Tuning a nanobody against a bacterial PqqD family protein

A tyrosine on one of the target's strands lay within reach of both CDR1 and CDR2 of the starting nanobody. The site around it, on a bacterial PqqD family protein, took in largely hydrophobic strands, a short helix and a proline-rich loop. All structures and outcomes here were computed, with a model judging each interface, and nothing was measured.

Target: MKPETRLGPNTADVAAKVIDGEAIIMNLANGLYFSMDEVGSAVWEMVEAGFSLGEMSDRLQARYDADRETIAGDVNRIAQQLLDEGLVVETEADAPLNDGPGGDGGGGSYAAPTLNRYDDMADLLALDPPMPGLGALPE

Starting nanobody: QVQLVESGGGLVQAGDSLRLSCAASGRTSHLLYMGWFRQAPGKERERVASIDLLEVFIDYADSVKGRFTISRDNAKRTLYLQMNTLKPEDTAVYYCAARSMSRDTYWGQGTQVTVSS

Predicted starting complex, target first:
Amino acid sequence: MKPETRLGPNTADVAAKVIDGEAIIMNLANGLYFSMDEVGSAVWEMVEAGFSLGEMSDRLQARYDADRETIAGDVNRIAQQLLDEGLVVETEADAPLNDGPGGDGGGGSYAAPTLNRYDDMADLLALDPPMPGLGALPE
Amino acid sequence: QVQLVESGGGLVQAGDSLRLSCAASGRTSHLLYMGWFRQAPGKERERVASIDLLEVFIDYADSVKGRFTISRDNAKRTLYLQMNTLKPEDTAVYYCAARSMSRDTYWGQGTQVTVSS
């Protein structure tokens, strides 16, 4: 994807929240859950704010101790994964919707973002696990 | 690595309200589903209500629809059950439960709710 490409959440089919520095995202069309931590959650917030991929890379470089080429490669990779899972769509906006996530200052430790996928979460409401006995807790 | 602690149970009259709370501690950002269950003496445990982390899937047992409301406050890491128009049939031990994204299941110790006629 080009640096000027802008993505937005696929709001028709996605619910998401950022909780304790982690983005939790659900594709409502198929019921799959996803998570991204630290850098990935910042990317999600910038997607919500309408930043271009180039602007995302600039913001991450200002915040973290990784070089621009590494960050841009990771941003392209994670953006493509988000597209492939139907979590984002390309937009035709020509500017961000807001200022996006606040910076923490420079030099933070960088870890490449990952999109974690969680299948079969609907069966969590199959609610017949054994109850622990009174006073007996798993160790 | 998650502990759940219920509070807010007690003895009330039919028609009264109670609010149960469940405080979650530990790694709570991964609690994908939380719910309230109850067990009356001599009965099987039943699901009362459940809610997912994104508050998209909210479900109730037929016997409590319109009277009970489940909610969660992710900032406070707390699950709630507002119980209105209580009936003697609602008498039970109420348990908080959670299921993580890693499929671990956690249960609270329970809180007694007793509704007298």

Numbering is sequential along each chain, not by an antibody scheme. Both chains have a Y33, and the tyrosine above is the target's. Substitutions always refer to the binder, and each step was built on and compared with the working design, the best one so far.

Step 1, L32P/R103G, came out behind in the prediction. In CDR1, proline still lay against target Y33 and M121, as leucine had. In CDR3, glycine gave up arginine's hydrogen bond to the target's D119 backbone and its contact with M121, and binder E55 lost its salt bridge to target K17. Either those losses or proline's backbone constraint could have been responsible.

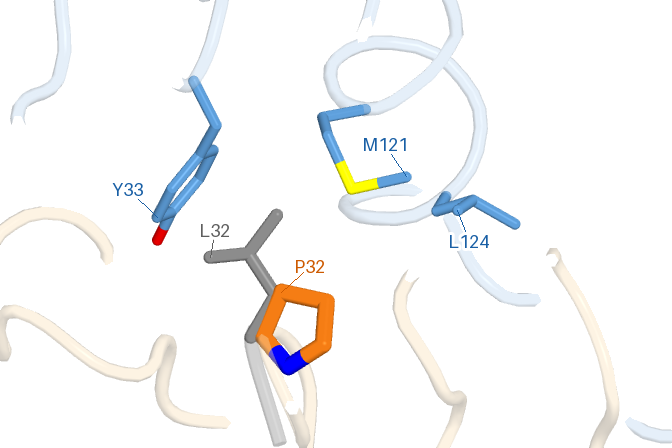
L32P beside target Y33, M121 and L124, with the old side chain gray, the new one orange and target residues blue. Here and below, any dashes link polar atoms that lie close in one sampled model; the text counts only contacts that most of the models share.

In step 2, F57I was favored by the calculation and joined the working design. This CDR2 position rested on target M26 both before and after, while binder V56 gained target A15 and binder M101 lost target I24. The smaller, branched side chain may have let CDR2 settle closer to the strands.

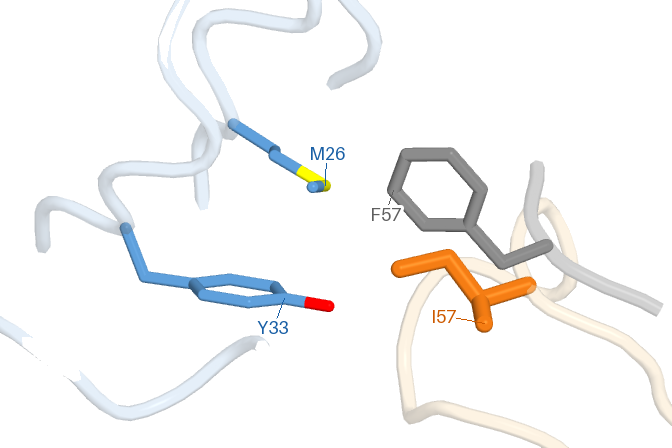
F57I with target M26 and Y33.

L53H/L54M, step 3, scored far below the working design. The two CDR2 leucines had covered much of the strand surface, L53 on target I19 and I24, and L54 on A15 through K17, I24 through M26, and Y33. In a shifted pose, both new residues made backbone hydrogen bonds to target Y33, but neither reached I19 or I24, and binder E55 again lost its salt bridge. The new polar bonds apparently could not repay the lost hydrophobic cover.

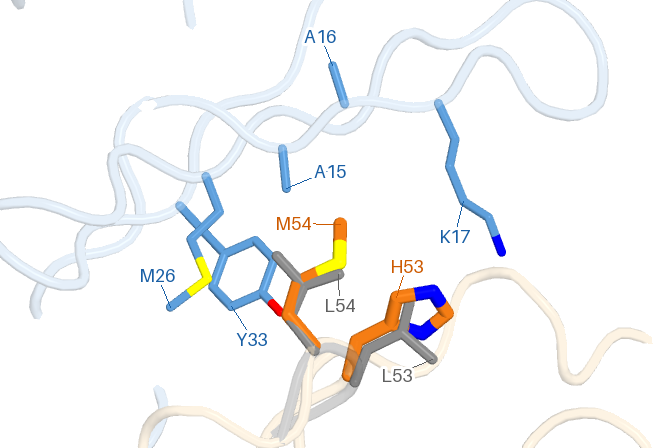
L53H/L54M with target A15, A16, K17, M26 and Y33, the old binder laid onto the new pose.

Step 4 tried L54R, which was predicted to be strongly deleterious. The model could not place this variant reliably, so its contacts were unknown. Putting a long, positively charged side chain into leucine's mostly nonpolar niche, next to target K17, was the likely problem.

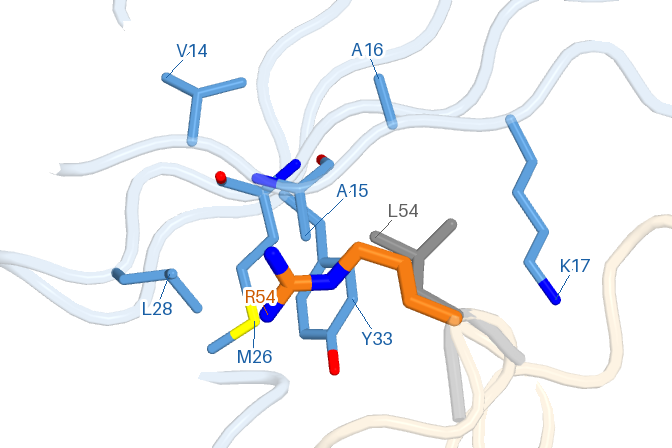
L54R laid onto the earlier design's pose, among target V14, A15, A16, K17, M26, L28 and Y33.

The calculation heavily disfavored step 5, Y33D/S100H. Binder Y33 in CDR1 had leaned on L124 and L125 of the target helix, and aspartate kept only L125. The pose moved, drawing binder L54 off target I24 and Y33. CDR3 position 100 had no stable contact in either form, so suspicion fell on the charge placed against leucines, though it was not tested alone.

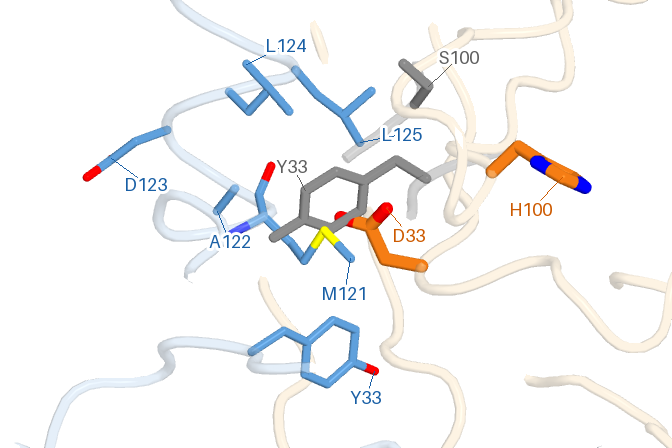
Y33D/S100H with target Y33 and M121 through L125.

Step 6, S102E/R103G, was predicted to be neutral and was not kept. Neither serine nor glutamate at CDR3 position 102 held on to the target. Glycine again dropped the links to target D119 and M121 and only grazed L124, while binder M101 regained target I24. The arginine was evidently dispensable in this combination, for reasons the contacts left unclear.

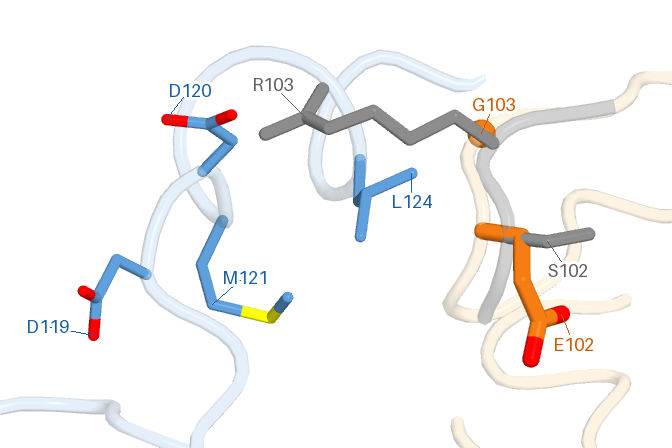
S102E/R103G near target D119, D120, M121 and L124.

With D52W, step 7 came out far behind in the prediction. The small CDR2 aspartate had hydrogen-bonded to target Y33, and the variant yielded no trustworthy pose. Tryptophan cannot accept a hydrogen bond as a carboxylate does, and its bulk probably suited the spot poorly too.

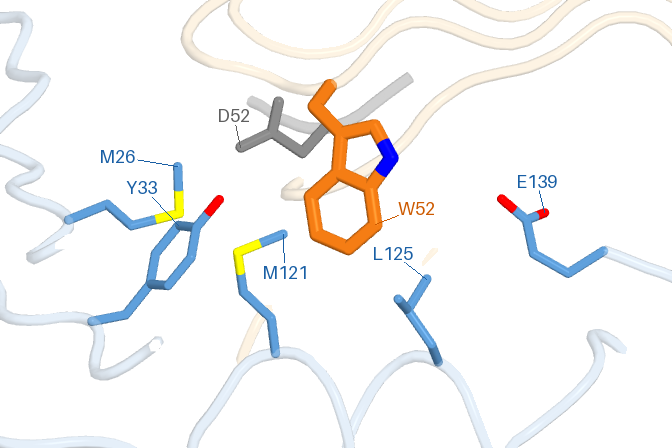
D52W with target M26, Y33, M121, L125 and E139.

Step 8, G35L/L53I, scored above the working design, and both substitutions were carried forward. Glycine at the end of CDR1 had made no lasting contact, whereas leucine reached P129 in the target loop. Isoleucine at 53 preserved the packing against target I19 and I24. The added nonpolar contact with the proline ring seemed the likelier source of the gain, but the two effects were not separated.

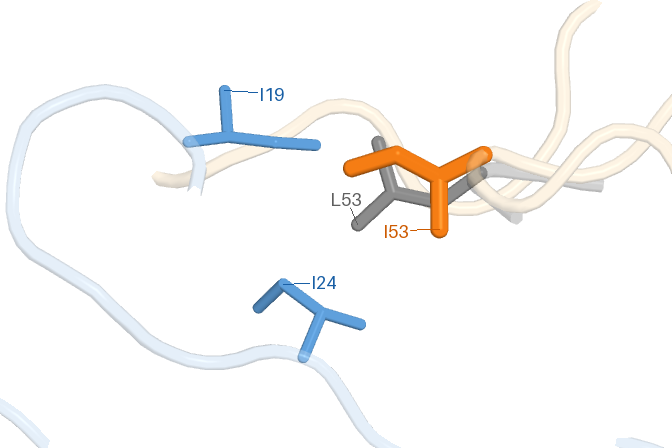
L53I against target I19 and I24.

R103K in step 9 scored level with the working design, which kept its arginine. By then R103 formed a salt bridge with target D120 and lay along M121 and L124. Lysine retained only M121, suggesting that this particular salt bridge was worth little.

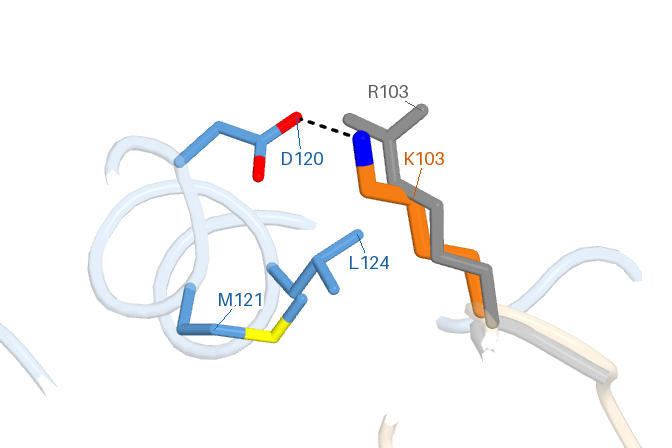
R103K with target D120, M121 and L124.

Step 10, L32S/L54V, was disfavored by the calculation. Serine only brushed target M121 and L125, where leucine had sat against target Y33 and M121. Valine at 54 held target A15, A16, I24 and M26 but fell short of K17, I25 and Y33. Both substitutions removed nonpolar bulk around the target tyrosine, which binder I53's new contact with it apparently did not make good.

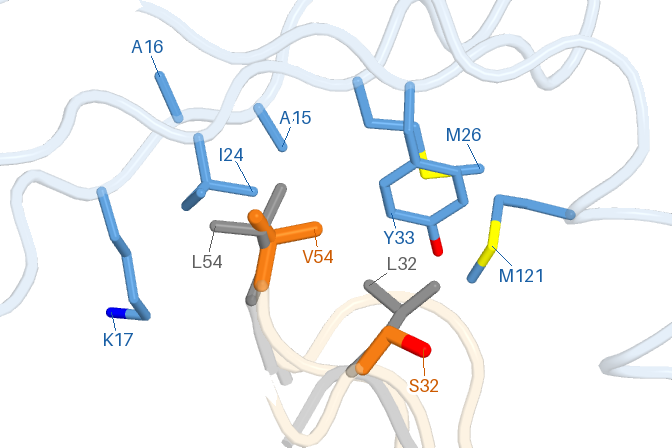
L32S/L54V with target A15, A16, K17, I24, M26, Y33 and M121.

For step 11, I53T/R103D, the predicted effect was deleterious. Threonine, smaller and more polar than isoleucine, lost target I24 and scarcely reached I19. Aspartate at 103 lost the salt bridge and M121, and brought a negative charge toward the target's acidic D119 and D120. The pose also shifted, and either substitution could have driven the decline.

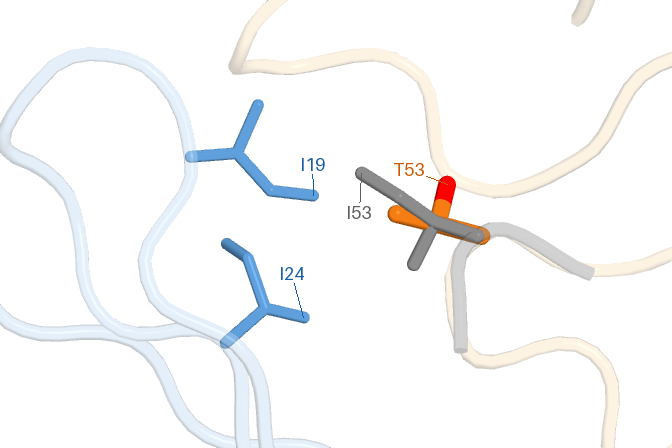
I53T beside target I19 and I24.

Step 12, R99T/M101F, came out ahead in the prediction and became the working design. Both positions lie in CDR3. Threonine kept arginine's contact with target P129 using a much shorter side chain. Methionine had touched only target Y118, whereas phenylalanine spanned I24, Y33 and Y118. A ring settling among aromatic and aliphatic neighbors was a plausible explanation, though R99T may have contributed.

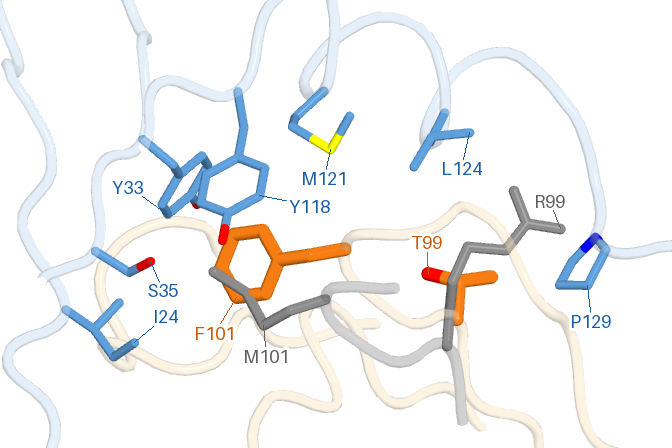
R99T/M101F with target I24, Y33, S35, Y118, M121, L124 and P129.

Y33F, step 13, made no real difference in the prediction and was not adopted. The binder's ring stayed on target L124 and L125 but lost its hydrogen bond to the M121 backbone. Read alongside step 5, this suggested that the ring mattered more than the hydroxyl.

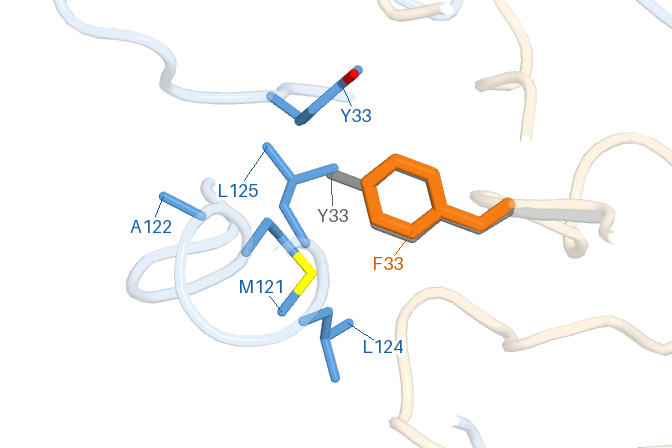
Binder Y33F with target Y33, M121, A122, L124 and L125.

Step 14 combined D52W/I57Y and scored far below the working design. Tryptophan now had a modelled position, against target Y33 and L125, but the aspartate's hydrogen bond was gone. Tyrosine at 57 touched target M26 and L125, just as isoleucine had. Binder Y33 lost its hold on target M121 and L125, hinting at crowding. Step 7 pointed to the tryptophan, while step 2 had also argued against a ring at 57.

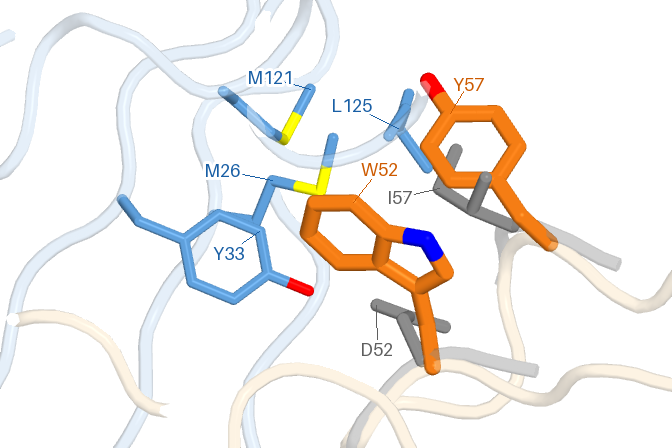
D52W/I57Y with target M26, Y33, M121 and L125.

In step 15, R103G/T105D came out behind in the prediction. Glycine surrendered arginine's contacts with target D119 and M121. In CDR3, T105 had rested on target P129 and P130, but aspartate met L127 instead, and in the shifted pose framework F37 left target D128 and P129. Since R103G had been tolerated in step 6, a charge beside the prolines may have been the larger cost, although the background had changed.

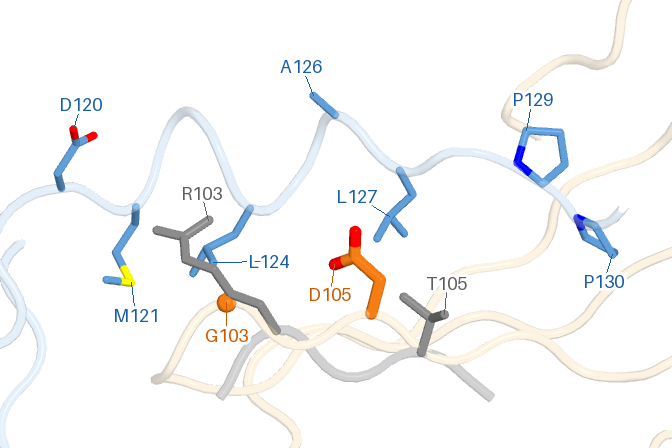
R103G/T105D with target D120, M121, L124, A126, L127, P129 and P130.

The best design overall was the one from step 12, carrying G35L/L53I/F57I/R99T/M101F. It scored far above the starting nanobody, and its predicted interface was confident.

Final nanobody: QVQLVESGGGLVQAGDSLRLSCAASGRTSHLLYMLWFRQAPGKERERVASIDILEVIIDYADSVKGRFTISRDNAKRTLYLQMNTLKPEDTAVYYCAATSFSRDTYWGQGTQVTVSS

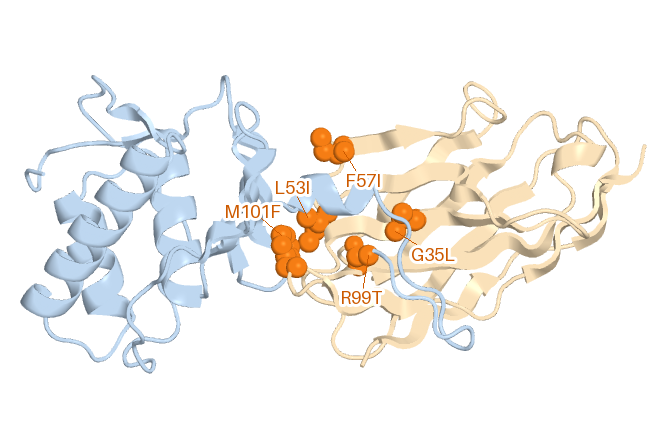
The whole final complex, with the target pale blue, the binder pale orange and side chains that differ from the start as orange spheres.

For this target, the predictions favored close nonpolar coverage of the strands, helix and loop. On the strands, that meant a branched aliphatic residue at binder 53, leucine at 54, and isoleucine rather than a ring at 57. Around target Y33, they favored a small hydrogen-bonding aspartate at binder 52, with leucine at 32 and phenylalanine at 101. The helix leucines suited tyrosine or phenylalanine at binder 33, and target P129 suited binder L35, T99 and T105, backed by framework F37 and W107. Preferences at 32, 35, 53, 99, 101 and 105 rested on paired substitutions and were less certain.

Charge was best left at the edges, where binder E55, R77 and R47 paired with target K17, D20 and D128, and where arginine or lysine served equally at 103. The calculations argued against charge at binder 54 and tryptophan at 52 and, more tentatively, against acidic residues at 33 or 105 and small or polar replacements for the hydrophobic residues around the target tyrosine.